# Designing a minibinder for a nitrate reductase delta subunit

How can a small protein grip a surface where charged and nonpolar groups sit side by side? This site on the nitrate reductase delta subunit from Carboxydocella mixes acidic and hydrophobic helical residues with a loop bearing histidine, proline and lysine. A binder must cover the nonpolar parts without stranding charges away from water.

Target sequence: MNSEIWFELADALKEPEDWNYRDDYLEAFVHPKTRIIPVESLFRPWSEGEKTELPFARQKGYLLSDRALHMRELLNQYGLEIPPEMQETPDHLIIELEFLGFLLANGKGEEAKAFVGEHLDWVPELVENARGKLPADNRYLKVLQEIEAKIKEYFA

Starting binder, 65 residues: GEYPTEEEYERYEPFLREIARMLIENGAEGADAKLRAHMAEKGFDPVHFQFARVAVRIYMREYLQ

Modelled complex:
Amino acid sequence: MNSEIWFELADALKEPEDWNYRDDYLEAFVHPKTRIIPVESLFRPWSEGEKTELPFARQKGYLLSDRALHMRELLNQYGLEIPPEMQETPDHLIIELEFLGFLLANGKGEEAKAFVGEHLDWVPELVENARGKLPADNRYLKVLQEIEAKIKEYFA
Amino acid sequence: GEYPTEEEYERYEPFLREIARMLIENGAEGADAKLRAHMAEKGFDPVHFQFARVAVRIYMREYLQ
């Protein structure tokens, strides 16, 4: 069971130091026209609680959904810190892949399987969104497609 | 940091779209130098050059498709 691939995939989503690769990063994650936002909450209802009466509670596209709050709780339960710049997005794909890698590296295979089903089920929708916004040869679209394929390969 | 704020981007966007159209119509030779000069003329922060270049590329692709 290879935990290293998940840390490598998370790193592949980060801003590159190499100037030659920054144009694809800017197009994928920065430019308002084309950017995708790889945060689970944006692809899920804001609240999934059966007792909420707020009119936007079943809508997608809001930060800090129940999924995000659960991610924050999971990270805290394992004594893991969220980077200061990502405090409002504990459900960012980078964080979720690193947490998956952490679980596998620590022999938590059953927990990793449960986590994938609970918190990485949105990845196909992210890839569909990215495919609609990014050219097919964008390096980050290819990374997202690889993440989706690896989830299917290892946890299908 | 190295990227415009939303307000800066809204100010830049019409200009960057115009540059993209001009490069399509007149050819892209010297496009980086032309973009830098026009950004300086309009008072755009030069630190945003790479963002502006990517934006122009995006708009050129949009206009050609």

All structures and binding outcomes here are computer predictions, not measurements. Each variant is compared with the template, the best design so far. Edits are always to the binder, which initially meets the target mostly through helix 3.

## Variant 1

What happens when Phe15, in helix 1 and without a steady target contact, is changed to Ile?

Result: The variant ranks better and becomes the template. Ile15 makes no steady contact either, but binder Tyr59 gains a hydrogen bond to target His31. The effect is presumably indirect, perhaps through the binder's own packing.

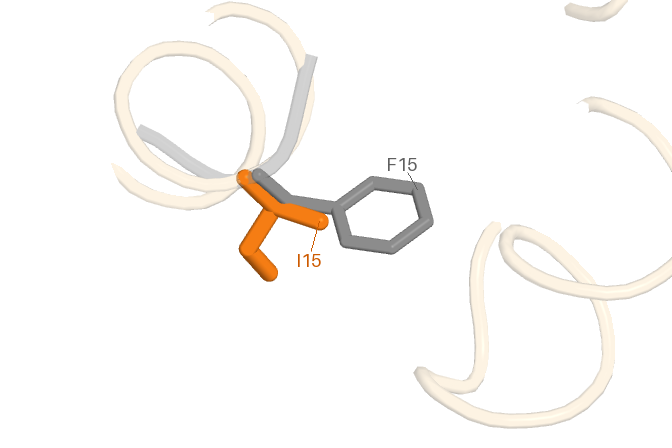
Phe15 to Ile, with no target residue near enough to draw; close-ups show old side chains in gray, new ones in orange and target residues in blue. Throughout, dashed lines are the polar contacts of just the one model drawn; a bond that most other predictions lack is treated as absent in the text.

## Variant 2

How do Tyr3 to His, Tyr9 to Arg and Val54 to Ala fare together? On the target, loop residue Tyr3 hydrogen-bonds to Glu15 and touches Leu26 and Val30, Tyr9 in helix 1 covers His31 and Pro32, and Val54 in helix 3 meets Asp23, Leu26 and Glu27.

Result: They rank far worse, and no reliable binding arrangement emerges. Each edit gives up nonpolar surface, a plausible cost, though their shares cannot be separated.

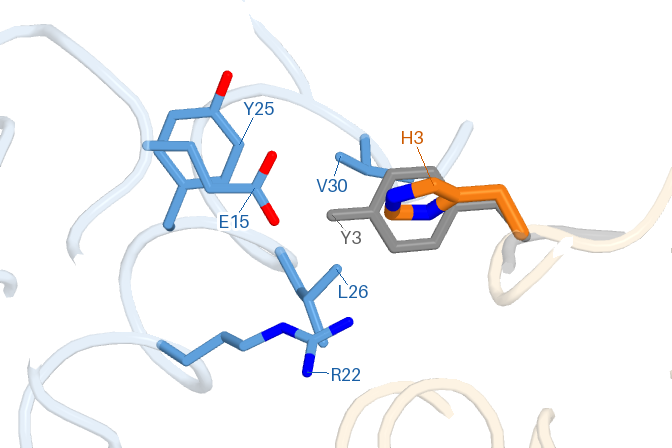
Tyr3 to His, overlaid on the template's pose, near target Glu15, Leu26 and Val30.

## Variant 3

What about Tyr9 to Trp, Gln50 to Glu and Glu62 to Ala? Tyr9 lies against target His31 and Pro32. In helix 3, Gln50 touches target Trp19 and Leu26 and hydrogen-bonds to Asp23, while Glu62 forms a salt bridge with target Lys33.

Result: This combination ranks far worse, with its placement uncertain. Glu50 could repel Asp23, Ala62 cannot pair with lysine, and Trp9 may be too bulky.

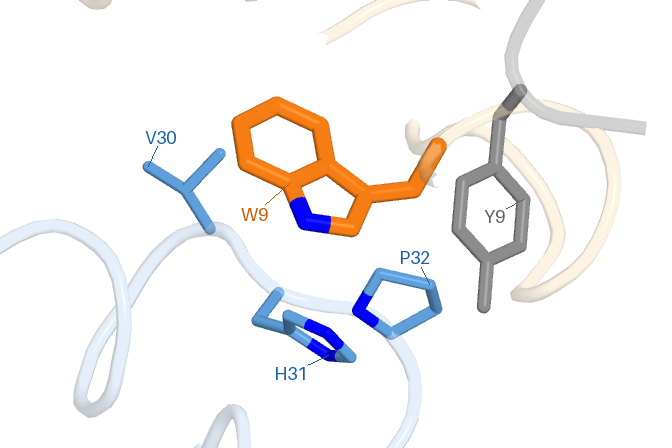
Tyr9 to Trp beside target Val30, His31 and Pro32.

## Variant 4

Ile58, in helix 3, nestles among target Glu27, His31, Lys33 and Thr34. What does Ile58 to Asp do?

Result: This edit alone ranks far worse and leaves no dependable model of the complex. Although Lys33 is nearby, Asp probably sacrifices hydrophobic packing and brings a partly buried negative charge close to Glu27.

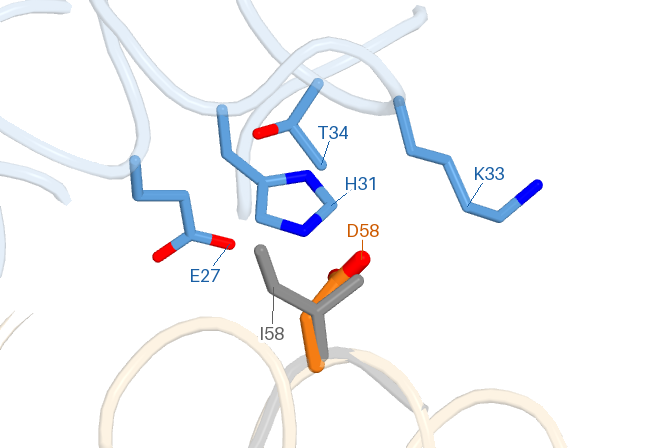
Ile58 to Asp, overlaid on the template's pose, among target Glu27, His31, Lys33 and Thr34.

## Variant 5

What follows from Phe44 to Met, Gln50 to Asn and Arg53 to Lys? Phe44 sits in a loop without steady target contact. Gln50 reaches target Trp19, Leu26 and Asp23, and Arg53 in helix 3 forms a salt bridge with that same aspartate.

Result: The variant ranks worse, and its docking is unclear. Asn is shorter than Gln, and Lys lacks arginine's broad hydrogen-bonding head, so the pairing with Asp23 may suffer. No edit is isolated.

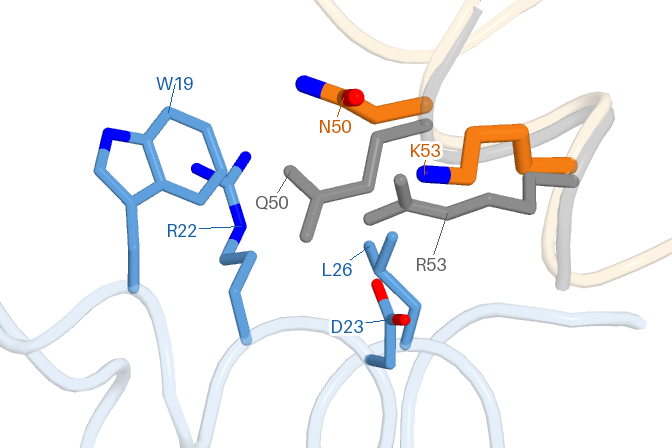
Gln50 to Asn and Arg53 to Lys near target Trp19, Arg22, Asp23 and Leu26.

## Variant 6

How does helix 3 respond to Phe51 to Leu with Ala55 to Asp? Phe51 rests on target Val30, His31 and Pro32, while Ala55 only grazes His31.

Result: The pair ranks far worse, with no trustworthy pose. Losing the flat aromatic face could loosen the packing, and Asp55 may be costly to bury. Either could be responsible.

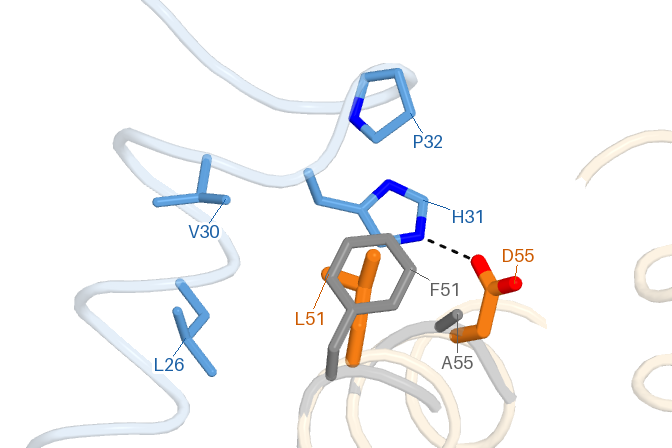
Phe51 to Leu and Ala55 to Asp near target Val30, His31 and Pro32.

## Variant 7

Glu62 pairs with target Lys33 near the end of helix 3. What is the effect of Glu62 to Val alone?

Result: Its ranking is far worse, and the binder cannot be placed reliably. The lost salt bridge is a likely cause, particularly as binder Arg17 also holds a positive charge near Lys33. Valine is a poor helix former too.

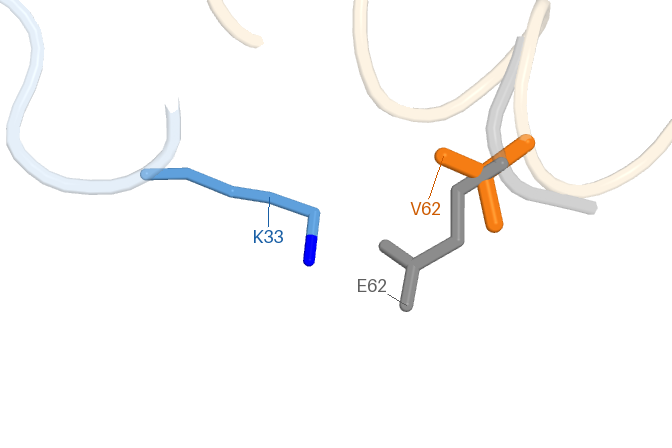
Glu62 to Val beside target Lys33.

## Variant 8

Where do Tyr9 to Trp, Gln50 to Asn and Val54 to Arg lead? On the target, Tyr9 touches His31 and Pro32, Gln50 touches Trp19, Asp23 and Leu26, and Val54 sits against Asp23, Leu26 and Glu27.

Result: Together they rank far worse, without a settled pose. Arg might suit the neighboring acids in charge yet be too large for valine's space. Both other edits have appeared in variants that rank worse, so the cause remains open.

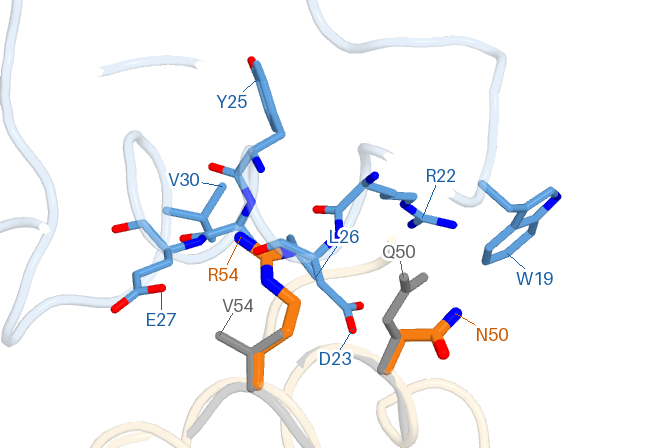
Val54 to Arg and Gln50 to Asn, overlaid on the template's pose, near target Trp19, Asp23, Leu26 and Glu27.

## Variant 9

What comes of Glu2 to Gln and Arg57 to Asn? Loop residue Glu2 forms a salt bridge with target Arg22 but also lies near the like-charged Glu15. Arg57, in helix 3, bridges to target Asp24 and Glu27.

Result: The design ranks worse, and its interface is uncertain. Both edits remove charge pairing. Short, neutral Asn seems a poor partner for the acidic patch, though it is not tested alone.

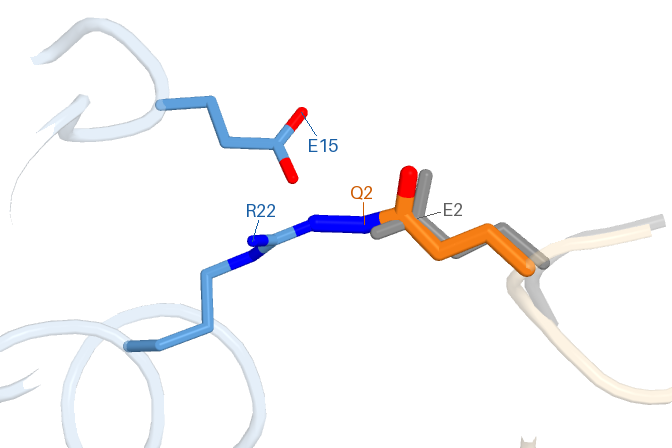
Glu2 to Gln near target Glu15 and Arg22.

## Variant 10

Ala55 makes only glancing contact with target His31. How does Ala55 to Met compare?

Result: Met ranks far worse and yields no credible docking. The likely problem is crowding: a light contact need not mean there is room for a long side chain.

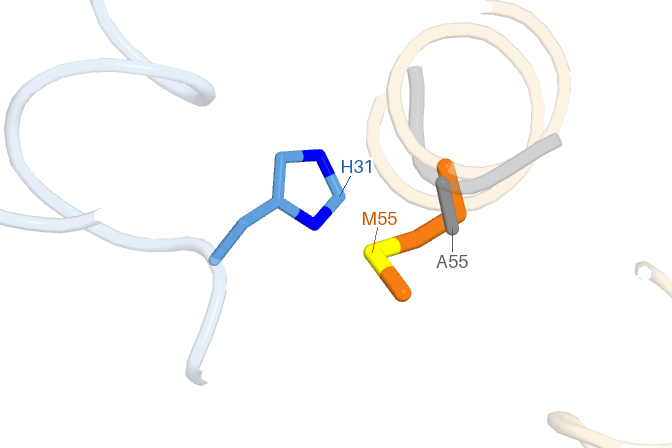
Ala55 to Met beside target His31.

## Variant 11

What if Val54 to Leu accompanies Arg57 to Asn? Val54 fits against target Asp23, Leu26 and Glu27, and Arg57 pairs with target Asp24 and Glu27.

Result: These edits rank far worse, leaving the pose in doubt. The drop exceeds that of variant 9, which shares Asn57. This hints that Leu fits poorly at position 54, although the two variants also differ at position 2.

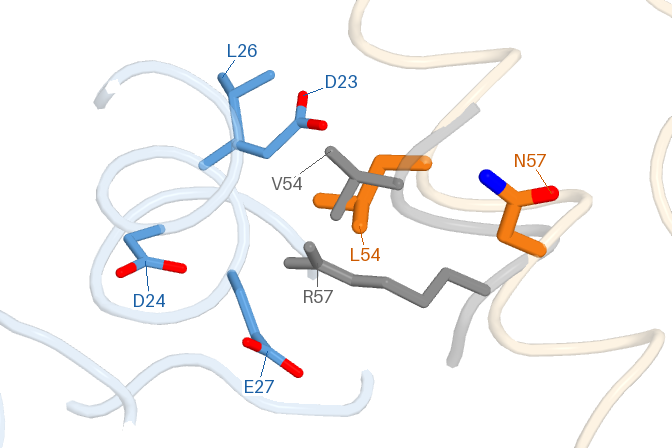
Val54 to Leu and Arg57 to Asn near target Asp23, Asp24, Leu26 and Glu27.

## Variant 12

Tyr63, in helix 3, has no steady contact with the target. What does Tyr63 to Glu change?

Result: The variant ranks about the same and is not carried forward. Glu63 also stays clear of the target, while binder Arg57 switches from target Asp24 and Glu27 to Asp23. This suggests that the arginine can use alternative acidic partners.

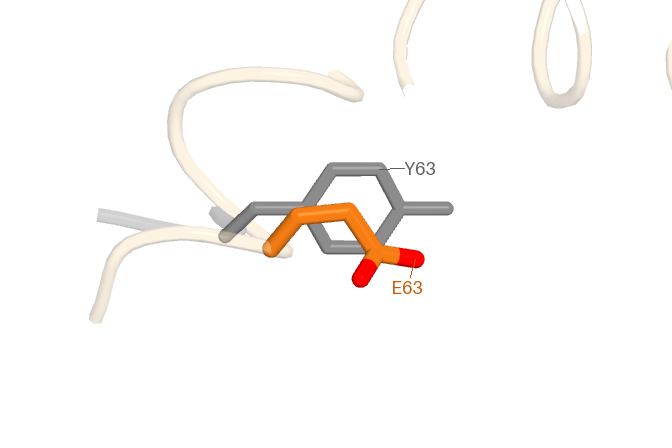
Tyr63 to Glu, with no target residue near enough to draw.

## Variant 13

How do Ala55 to Phe and Arg57 to Tyr perform? Ala55 brushes target His31, and Arg57 forms salt bridges with target Asp24 and Glu27.

Result: The aromatic pair ranks far worse, with no convincing placement. Phe probably crowds His31, as inferred for Met, and Tyr offers the acids no positive charge.

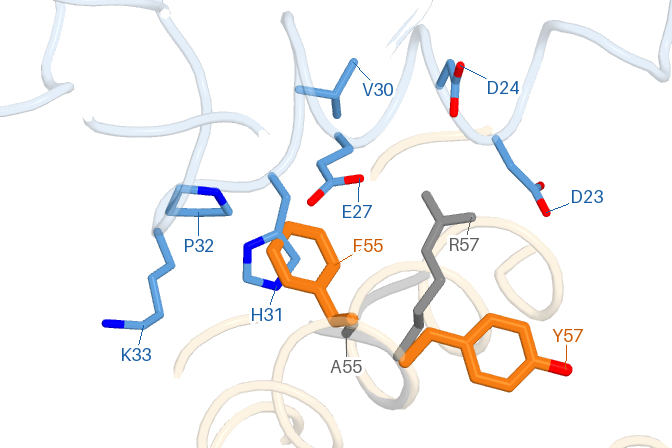
Arg57 to Tyr and Ala55 to Phe, overlaid on the template's pose, near target Asp24, Glu27 and His31.

## Variant 14

Tyr59, in helix 3, leans on target His31 and hydrogen-bonds to it. What happens with Tyr59 to Ile?

Result: It ranks worse, and the modelled complex is unreliable. Ile has neither the ring nor the hydroxyl, so the loss could reflect packing, hydrogen bonding or support for the binder's fold.

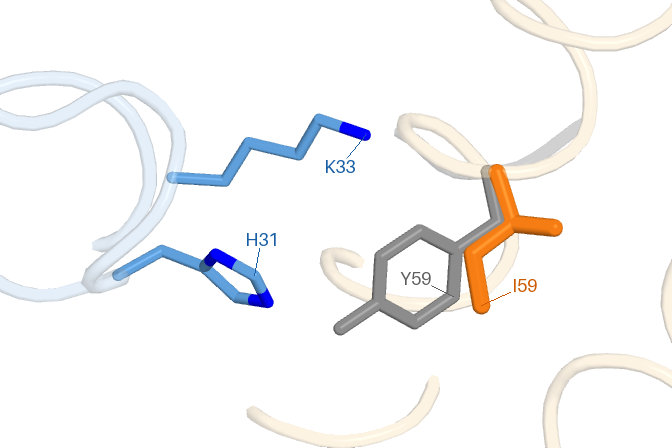
Tyr59 to Ile near target His31 and Lys33.

## Variant 15

What is the outcome of Tyr9 to Glu with Glu62 to Ile? Tyr9 covers target His31 and Pro32, and Glu62 pairs with target Lys33.

Result: The variant ranks far worse and has no clear binding mode. A new acid at position 9 evidently does not compensate for the one removed. Given variant 7, the edit at 62 might suffice, though losing the tyrosine ring could contribute.

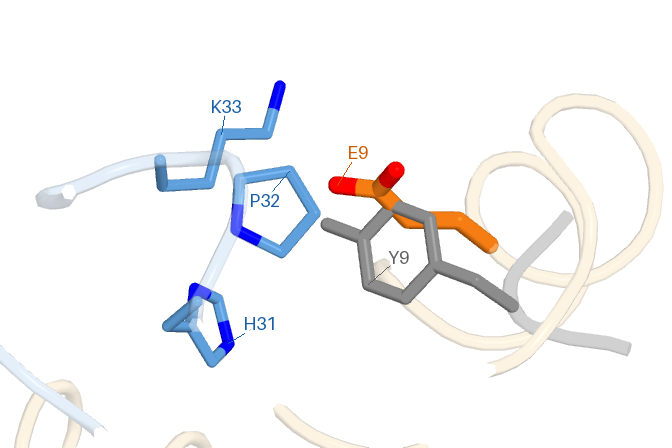
Tyr9 to Glu near target His31, Pro32 and Lys33.

## Variant 16

How do Tyr3 to Ile and Ala55 to Ser work together? Tyr3 hydrogen-bonds to target Glu15 and touches Leu26 and Val30, while Ala55 skims target His31.

Result: The pair ranks far better and becomes the template. Ile3 contacts only Val30, and Ser55 sits against His31 and hydrogen-bonds to it. Binder Tyr59 loses its own hydrogen bond to His31, Phe51 leaves Val30, and Glu2 no longer lies near target Glu15. Serine plausibly adds a polar partner small enough to fit, but Ile3 and the reduced repulsion may matter as well, so neither edit takes sole credit.

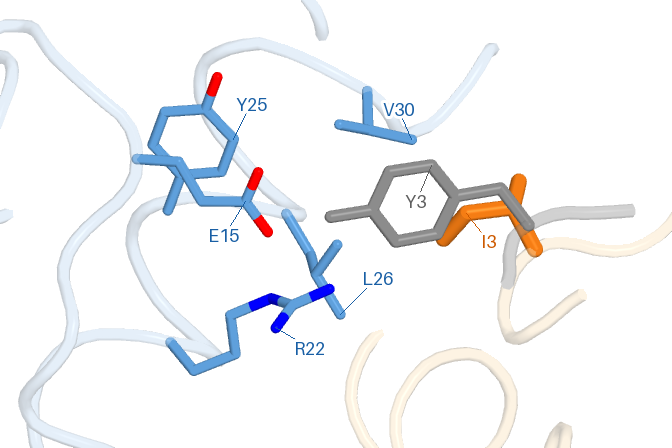
Tyr3 to Ile near target Glu15, Leu26 and Val30.

## Variant 17

What do Glu2 to Pro, Ile19 to Met and Phe44 to Met bring? Glu2 forms a salt bridge with target Arg22. Neither binder Ile19, in helix 1, nor loop residue Phe44 touches the target steadily.

Result: This variant ranks better, and all three edits are kept. None of the new residues makes a steady target contact and the salt bridge is gone, so contacts do not explain the gain. Met44 and an uncharged position 2 are evidently tolerable here, which points suspicion in variants 5 and 9 toward helix 3.

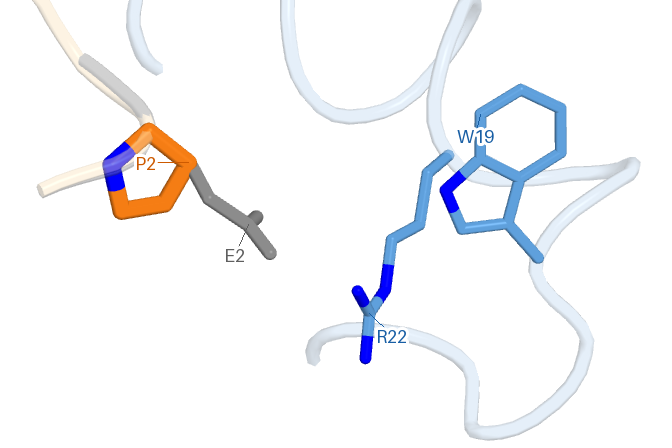
Glu2 to Pro near target Trp19 and Arg22.

## The best design

Variant 17 is the best overall. It ranks far better than the start, and its interface is predicted with confidence. It carries Glu2 to Pro, Tyr3 to Ile, Phe15 to Ile, Ile19 to Met, Phe44 to Met and Ala55 to Ser.

Final sequence: GPIPTEEEYERYEPILREMARMLIENGAEGADAKLRAHMAEKGMDPVHFQFARVSVRIYMREYLQ

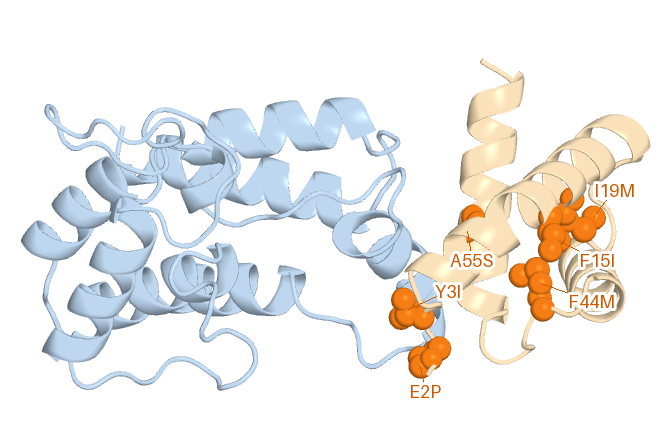
The final complex, with the target in pale blue, the binder in pale orange and side chains that differ from the start as orange spheres.

## What does this target want from a binder?

The predictions favor a helix that matches charges around a closely fitted nonpolar center. Binder Arg53, Arg57 and Arg61 meet the target's acidic Asp23, Asp24 and Glu27, and binder Glu62 pairs with target Lys33. Between them, hydrophobic Val54 and Ile58 fit against the target's helix and loop, while neutral Gln50 reaches target Trp19 and Leu26 and hydrogen-bonds to Asp23.

At target His31 and Pro32, the favored designs keep aromatic Tyr9 and Phe51, with a small residue at binder position 55. The best has Ser there, hydrogen-bonded to His31, along with Ile3 against target Val30. Tyr59 is worth retaining, although it has no steady target contact in the final model.

The clearest things to avoid, each tested alone, are Asp at binder position 58, a long side chain such as Met at 55, and replacing Glu62 with Val or Tyr59 with Ile. Combined edits also caution, less conclusively, against changing Tyr9, Gln50, Val54 or Arg57.